# Changing a nanobody against ribosomal RNA small subunit methyltransferase G

The target was ribosomal RNA small subunit methyltransferase G from Campylobacter jejuni.

Target sequence: MIFKDYDFLQNYDLKNFEEKVKIYKELLSKFNRIHNLTHLKNIDENIFDSIKILDFYDFSKAKNIADIGSGAGFPAVFLAFLLQGNFHLFEPNPKKAAFLRTLKIECELSNLHIYKEKVQEYQNIFKADIITSRALMDVKPLLEICKNLKDENTVFILWKGSEIYQELENIKDYEIFENNLRKYCILK

Starting nanobody, numbered sequentially along its chain: QVKLQQSGGGLVQPGGSLRLSCAASESISNFFRMGWYRQAPGNQRELVATINNNGGTKYADSVKGRFTISRDNAKNTVYLQMNNLEPGDTAVYYCNLRRGTERGVLENYWGQGTQVTVSS

Co-folded model of the target and the binder:
């Protein structure tokens, strides 16, 4: 995939991004051989899916971004390759957390912080400016487990499918952006 | 709602120069990116030059060394200086502003377009 051809990426250091994506792919291949971390058939499409949000949202003012159920790093790792804010990745699965920690070291990501706790069990000392999640759980349960991490200024950015409209029942303050079947829900 | 007013286009001979202006109706102090795009008949709109919120610039290969993007924050205006113009530069030029809302959602504003024609 040729990322430099996308207009929405022109604000970012794509050379550094592509170098880190290469490291990510090599590390994922090694970890999958041993641990079966993910069954992604098209990793480039998932990377693009993660960063396409940059066409719709300006992350530059966010100091703390929390990602809930980070898995193999989608979307937060790839956003962290492009952005300066502190990324707090909550991934209770030990194998996935170990992968993310190794990736942090290999890519020299001082702004990436990996937590093995479930977010609702973490006694945190910060409030997130942005909370991200991809396909972890329904919107309302997600809002509940994140209650101690958010304040009145916190924005949720959720990677969803068509199910998002049902999950937003009785929620009023949101915007949805689309790319193919992907829904990016921006919720306050 | 931001309005972008363009000026400065016209007809010029090959080798000539033009300066395009794009004035915003509001302060651009919190802009994310401003840029110039162009569209020739039968073609898709293409990027010409951008300036981002930290002052970084980027240019299409076809205009590097000939075109310069700049801004004047006091006048809420972005400029495109076009030197050594070629017939291939003939197009409608559009100014674009990308600006974040208080929530952080990116808004996308376009100027009305300015015809630039380079012909002998």
């Amino acid at each position: 995939m040729i990322f430099k051809d996308y207009d929405f990426l022109q604000n970012y250091d794509l050379k550094n991004f592509e170098e880190k994506v290469k490291i990510y792919k090599e590390l994922l291949s090694k970890f999958n051989r041993i641990h079966n971390l993910t069954h992604l058939k098209n990793i480039d499409e998932n990377i693009f899916d993660s960063i396409k949000i940059l066409d719709f949202y300006d992350f530059s003012k966010a100091k703390n971004i929390a990602d809930i159920g980070s898995g193999a790093g989608f979307p937060a790792v790839f956003l962290a390759f492009l952005l300066q804010g502190n990324f707090h990745l909550f991934e209770p699965n030990p194998k996935k957390a170990a992968f993310l920690r190794t990736l942090k070291i290999e890519c020299e990501l001082s702004n990436l912080h990996i937590y093995k706790e479930k977010v609702q069990e973490y006694q945190n000392i910060f409030k997130a400016d942005i909370i991200t999640s991809r396909a972890l759980m329904d919107v309302k349960p997600l809002l509940e487990i994140c209650k101690n991490l958010k304040d009145e200024n916190t924005v949720f950015i959720l990677w969803k499918g068509s199910e998002i409209y049902q999950e937003l029942e009785n929620i009023k303050d949101y915007e949805i952006f689309e790319n193919n079947l992907r829904k990016y829900c921006i919720l306050k | 709602q931001v309005k972008l007013q363009q000026s400065g286009g016209g007809l010029v001979q090959p080798g000539g120069s033009l300066r395009l202006s794009c004035a915003a109706s509001e302060s651009i102090s919190n802009f994310f990116r401003m840029g110039w795009y162009r569209q020739a008949p039968g073609n898709q709109r293409e990027l010409v030059a951008t300036i981002n919120n930290n002052g970084g610039t980027k240019y299409a290969d076809s205009v590097k060394g000939r075109f310069t993007i700049s801004r004047d924050n006091a006048k809420n205006t972005v400029y495109l200086q076009m030197n050594n113009l070629e017939p291939g530069d003939t197009a409608v030029y559009y100014c674009n502003l990308r600006r974040g809302t208080e929530r952080g959602v990116l808004e996308n504003y376009w100027g009305q377009g300015t015809q630039v024609t380079v012909s002998s």

Every structure and effect described here was predicted by computer, and none was measured.

## R103->W and L106->R

Each variant was compared with the reference, the best design so far, initially the starting nanobody. In the binder's CDR3, R103->W replaced a salt-bridge partner of target D173, and L106->R replaced a leucine resting against target F56, Y57 and D58.

Carrying both changes, the binder was predicted to attach far less firmly, and neither was kept. The variant could not be placed reliably on the target. Losing a charge pair and putting a charge beside aromatic rings were both plausible causes.

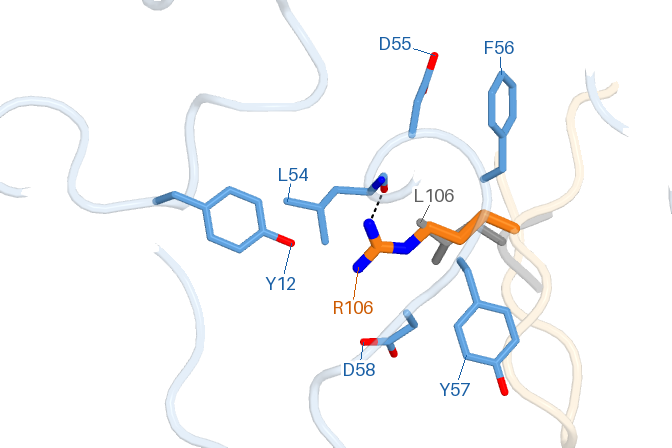
L106->R beside target F56, Y57 and D58, with the old side chain gray, the new one orange and target residues blue. Each close-up shows one of several predicted models, with close polar atoms joined by dashes; the text goes by what most predictions agree on, which may be fewer bonds.

## F32->A and K58->R

F32->A removed a CDR1 ring that lay against target N11 and D58. K58->R enlarged a CDR2 side chain that touched target Q10 and hydrogen-bonded to it.

In terms of predicted binding, the pair made the binder far inferior to the reference and was dropped. No dependable binding arrangement emerged. Alanine could hardly have covered the same surface as phenylalanine, though the arginine may have contributed too.

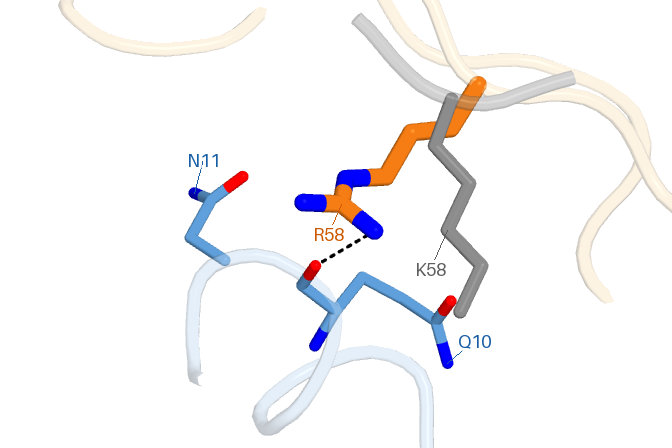
K58->R near target Q10 and N11.

## N53->G and K58->H

Both changes lay in the binder's CDR2. N53->G removed a side chain with no lasting target contact, while K58->H replaced the lysine bonded to target Q10.

For predicted binding, the pair was beneficial, and this variant became the reference. H58 kept both the hydrogen bond and the packing with Q10, G53 stayed clear of the target, and binder R33 lost a hydrogen bond to target N11. These contacts did not explain the gain. Histidine may have held its bond with less flexibility than lysine, or glycine may have relaxed the loop.

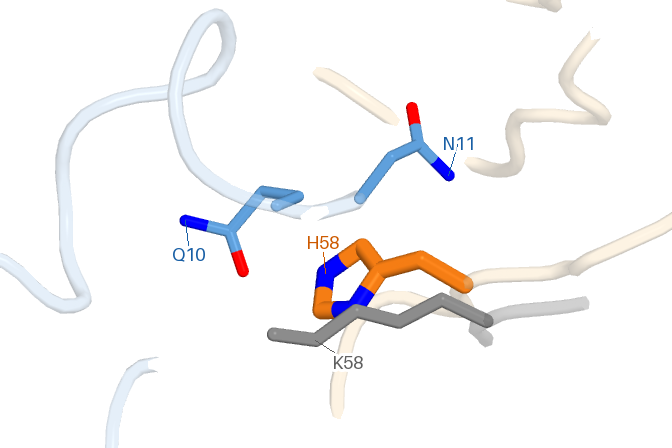
K58->H near target Q10 and N11.

## F32->Y and G104->P

F32->Y added a hydroxyl to the binder ring that leaned on target D58. G104->P replaced a CDR3 glycine whose backbone hydrogen-bonded to the backbone of that same aspartate.

With these changes, the binder was expected to hold on much less firmly, so the reference stood. The modelled complex was too uncertain to read contacts from. Proline lacks an amide hydrogen and restricts the backbone, so it may have disrupted the pairing with D58, although the tyrosine could not be cleared.

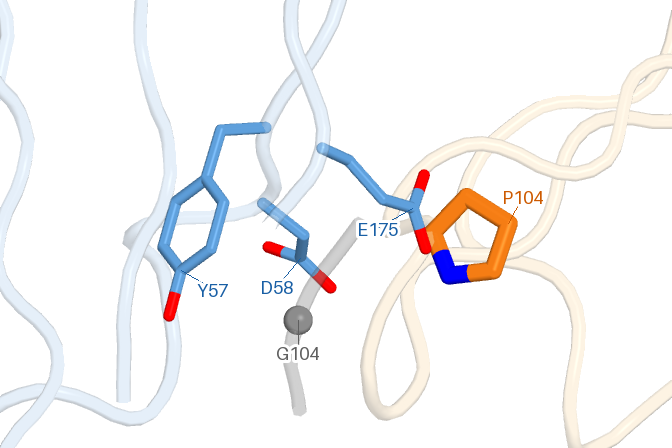
G104->P near target Y57, D58 and E175, with the variant laid onto the earlier design's pose.

## F32->L and G56->D

F32->L exchanged the binder's ring at target D58 for a branched side chain. G56->D added an acid in CDR2, where glycine only grazed target N11.

The computed binding was inferior to that of the reference, and both changes were discarded. L32 still touched D58, and binder D56 remained at the fringe of N11, so the contacts offered little explanation. Leucine may have fitted less closely than a flat ring, or the added charge may have been unwelcome on a target face bearing several acids.

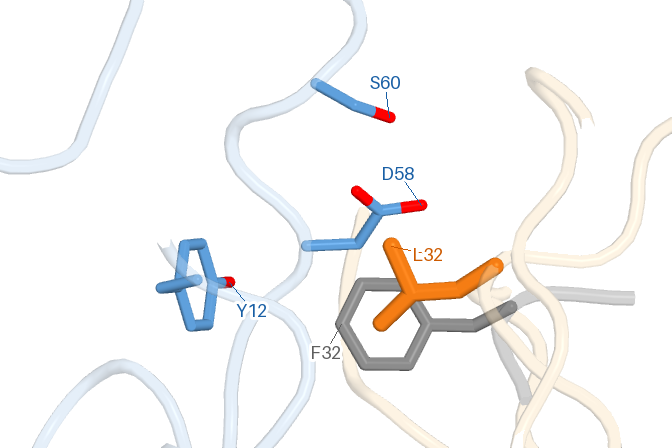
F32->L near target Y12, D58 and S60.

## R98->K and E107->R

In CDR3, R98->K shortened a side chain that formed a salt bridge with target D55 and a hydrogen bond to its backbone. E107->R reversed the charge of a residue with no regular target partner.

Together, the changes were beneficial for predicted binding, and both were carried into the new reference. K98 preserved both interactions with D55, while R107 gained a salt bridge to E175 on a target strand. Trading an acid for a base probably suited this acidic neighborhood, but the lysine's share could not be separated out.

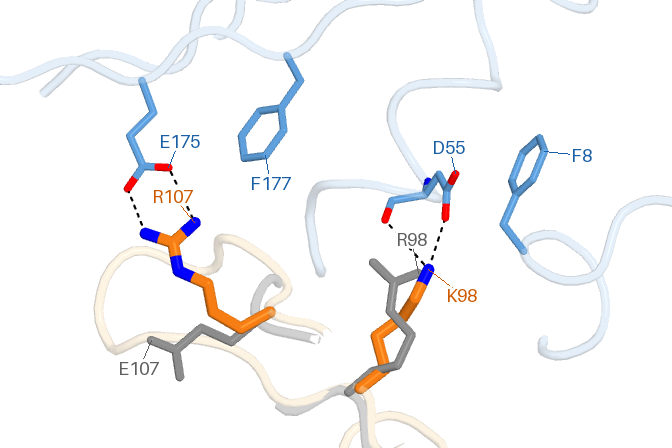
R98->K and E107->R with target F8, D55, E175 and F177.

## R33->N and L106->D

R33->N shortened the CDR1 arginine that hydrogen-bonded to the backbone of target D7. L106->D put an acid in place of the binder leucine nestled against target F56, Y57 and D58.

Carrying this pair, the binder was predicted to attach far less firmly, and the reference was retained. No trustworthy placement was found. Asparagine was probably too short to reach D7, and aspartate would have brought a negative charge against aromatic rings and close to the target's own acids.

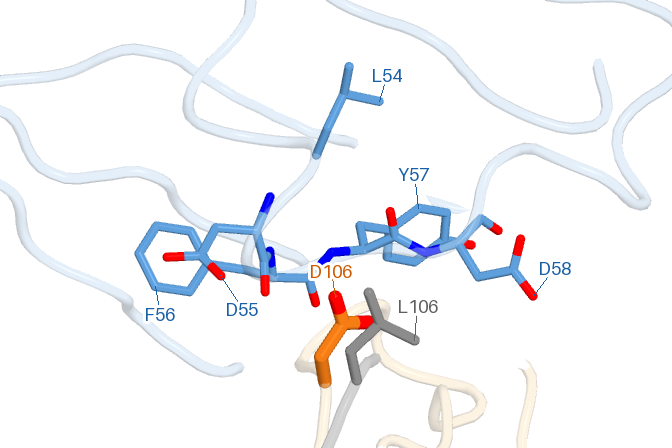
L106->D near target F56, Y57 and D58, with the variant laid onto the earlier design's pose.

## G104->R and L106->W

G104->R and L106->W enlarged the CDR3 residues that paired, backbone to backbone, with target D58 and F56, respectively.

In terms of modelled binding, the variant was far inferior to the reference and was set aside. Both backbone bonds survived. R104 even added a salt bridge to target D58 and a hydrogen bond to target S60, while W106 reached target D55. However, binder F32 lost D58, R103 lost its backbone bond to target Y57, and V105 lost target I186. The extra bulk apparently displaced its neighbors, costing more than the new contacts returned.

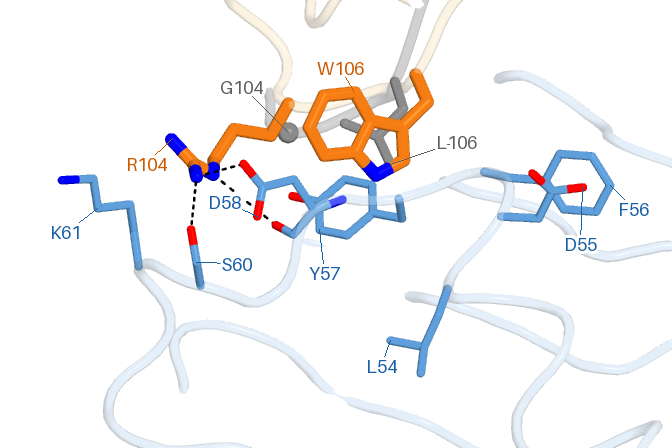
L106->W and G104->R along target L54 to D58, with S60 and K61.

## N52->E and V105->W

N52->E placed an acid in CDR2 at a position that skimmed target N11. V105->W enlarged the CDR3 valine seated among target Y57, E175, F177 and I186.

For predicted binding, the combination was very harmful and was not kept. E52 came to rest against N11, while W105 retained the strand residues but lost Y57. Tryptophan may have been too large for a largely hydrophobic site that suited valine, though the new acid may also have mattered.

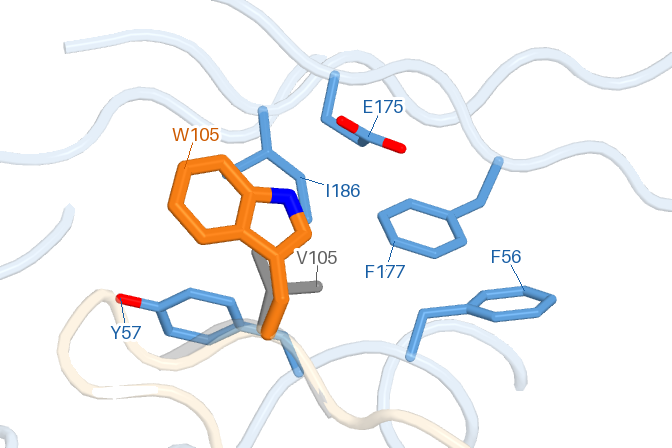
V105->W among target F56, Y57, E175, F177 and I186.

## F32->L and R33->P

In CDR1, F32->L removed the ring touching target N11 and D58, and R33->P removed the arginine bonded to the backbone of target D7.

So altered, the binder was expected to attach much less firmly, and the reference stayed. L32 lost D58 and only brushed N11, while P33 lay against N11 without bonding to D7. Proline could not donate that hydrogen bond and may also have bent the loop, drawing the leucine away.

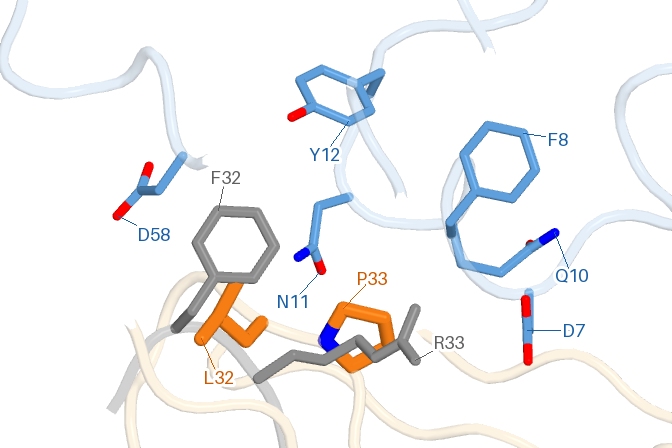
R33->P and F32->L near target D7, N11 and D58.

## R33->Y and L106->V

R33->Y put an aromatic ring in place of the binder's link to the target D7 backbone. L106->V shortened the binder side chain against target F56, Y57 and D58.

The pair left predicted binding far inferior to that of the reference and was dropped. V106 kept the leucine's contacts, but Y33 settled against target N11 instead of D7. Binder Y37 lost its hydrogen bond to D7, L47 shifted from D7 to target Q10, and K98 lost its bond to the target D55 backbone. A new backbone bond from binder G100 to D58 evidently did not compensate. The pattern suggested a loosened grip around D7.

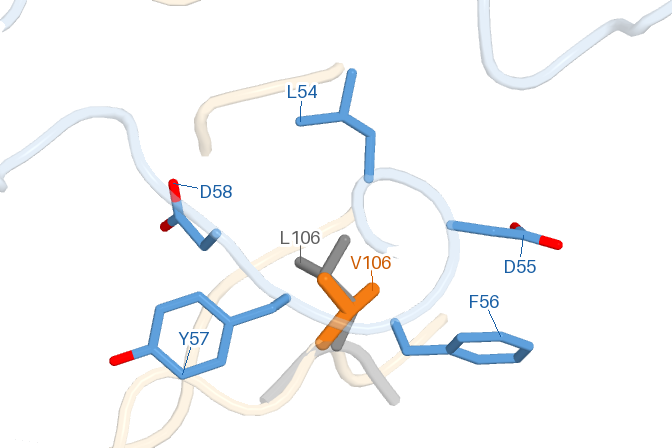
L106->V beside target F56, Y57 and D58.

## F31->I and R107->I

F31->I changed a CDR1 residue that had no persistent target contact. R107->I removed the binder's salt-bridge partner for target E175.

For predicted binding, the pair was essentially inconsequential, and the reference was unchanged. Neither isoleucine engaged the target consistently. Unless I31 offset a loss, the E175 bridge was worth little, as is common for exposed charge pairs. The earlier gain may therefore have owed more to removing binder E107, or to introducing K98.

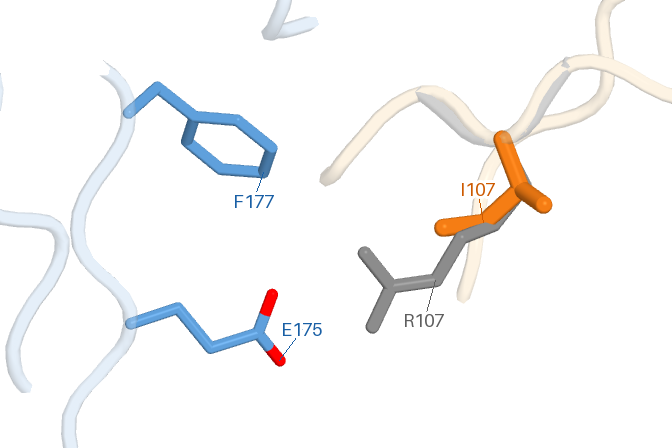
R107->I near target E175 and F177.

## T50->W and K98->R

T50->W added bulk in CDR2, where threonine scarcely reached target Q10. K98->R restored the original arginine at the binder position bonded to target D55.

With both changes, the binder was predicted to attach less firmly, so neither was adopted. R98 maintained the D55 interactions, and W50 pressed against target Q10 and N11. Binder R33 gained a salt bridge to target D7 and R103 touched target V155, but H58 lost its hydrogen bond to Q10. Tryptophan may have crowded the histidine, or lysine may simply have fitted better at 98.

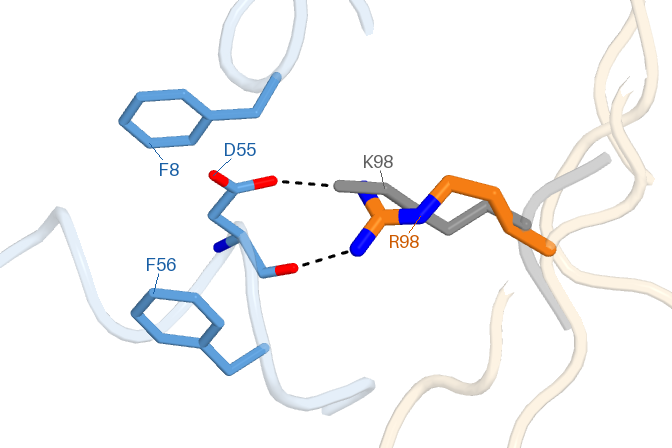
K98->R near target F8, D55 and F56.

## R33->K and R107->K

R33->K and R107->K preserved the positive charge of two binder arginines, the first bonded to the target D7 backbone and the second paired with target E175.

In terms of computed binding, the variant was inferior to the reference and was discarded. K107 kept the salt bridge, whereas K33 lost the hydrogen bond and only hovered near target D7, F8 and N11. Position 33 thus seemed to need arginine's reach and hydrogen-bonding geometry, beyond its charge.

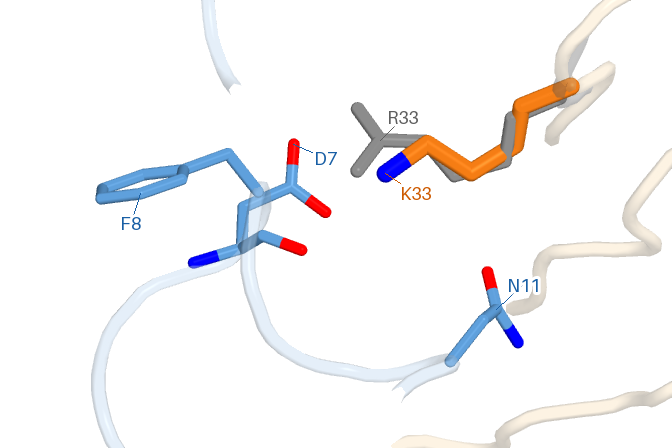
R33->K near target D7, F8 and N11.

## K98->N and R107->N

K98->N and R107->N neutralized the CDR3 residues that formed salt bridges with target D55 and E175, respectively.

The changes were harmful to predicted binding and were not carried forward. Neither asparagine held on to the target. Binder R33 regained a hydrogen bond to target N11, while R103 came close to the like-charged target K188. Since the E175 bridge had appeared dispensable, losing D55 was the likelier cause.

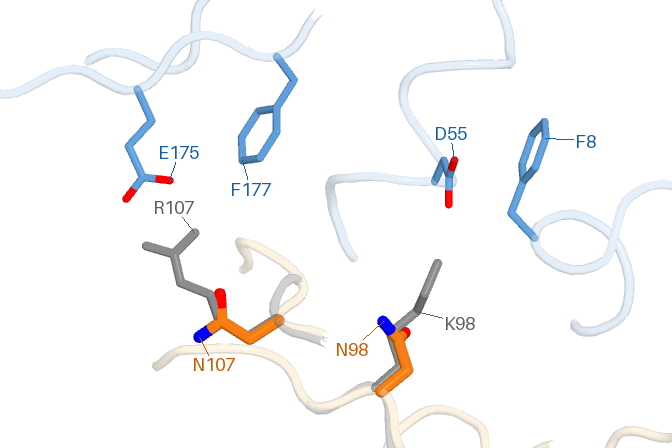
K98->N and R107->N with target F8, D55, E175 and F177.

## R33->F and H58->N

R33->F replaced the binder's hydrogen-bond donor to the target D7 backbone with a nonpolar ring. H58->N replaced the CDR2 ring that both touched and bonded to target Q10.

Carrying these changes, the binder was expected to attach less firmly, and the reference held. F33 made only glancing contact with target D7, Q10 and N11. N58 kept the hydrogen bond but lost the packing against Q10, which binder L47 now touched. The missing D7 bond and the smaller side chain at 58 could each have contributed.

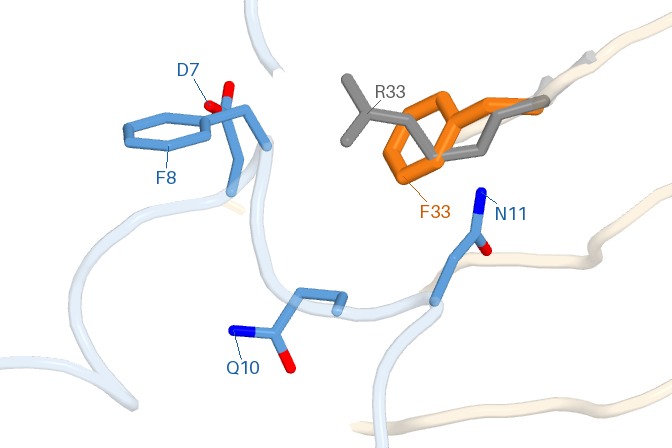
R33->F near target D7, F8, Q10 and N11.

## F32->I and R103->F

F32->I replaced the CDR1 ring lying on target N11 and D58. R103->F replaced the CDR3 arginine that paired with target D173 and bonded through its backbone to target Y57.

In terms of predicted binding, the pair made the binder far inferior to the reference and was dropped. I32 hardly reached either partner. F103 kept the backbone bond and lay against target K188, but the salt bridge was gone. A new hydrogen bond from binder N52 to N11 apparently could not offset these losses.

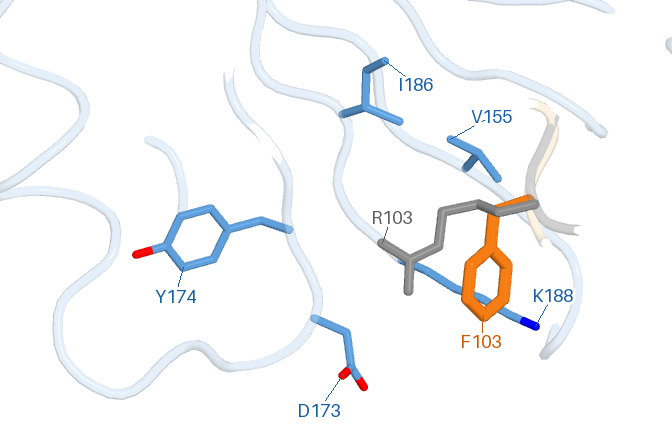
R103->F near target V155, D173 and K188.

## The final design

The best design combined N53->G, K58->H, R98->K and E107->R. It was predicted to bind far better than the starting nanobody, with a confidently modelled interface.

Final sequence: QVKLQQSGGGLVQPGGSLRLSCAASESISNFFRMGWYRQAPGNQRELVATINGNGGTHYADSVKGRFTISRDNAKNTVYLQMNNLEPGDTAVYYCNLKRGTERGVLRNYWGQGTQVTVSS

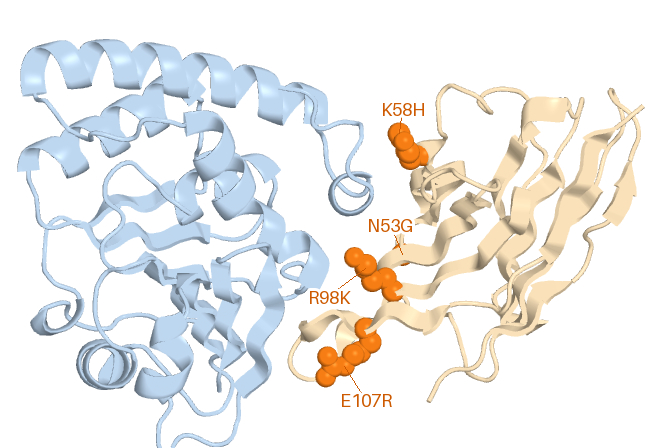
The whole final complex, with the target pale blue, the binder pale orange and the side chains that differ from the start as orange spheres.

## What the predictions favored against this target

Because changes came in pairs, preferences at single positions remained inferences. The predictions favored a CDR3 whose backbone at 103, 104 and 106 bonded to target Y57, D58 and F56. That stretch did best with glycine at 104, a compact valine at 105 against target Y57, F177 and I186, and leucine at 106. They also favored positive side chains facing the target's acids: lysine at 98 for D55 and arginine at 103 for D173. Position 107 accepted arginine or isoleucine.

Outside CDR3, the favored design held target D7 with R33 and the framework residues Y37 and L47, while framework D61 paired with target K4. Phenylalanine at 32 covered target N11 and D58, and histidine at 58 both touched and bonded to target Q10. Every variant that replaced F32 or R33 lost ground, even with a similar side chain.

The predictions argued against bulk at 50 or from 104 to 106, proline at 33 or 104, charge at 106, added acids in CDR2, and losing the positive charge at 98 or 103. New contacts tended not to pay when established ones were lost alongside them.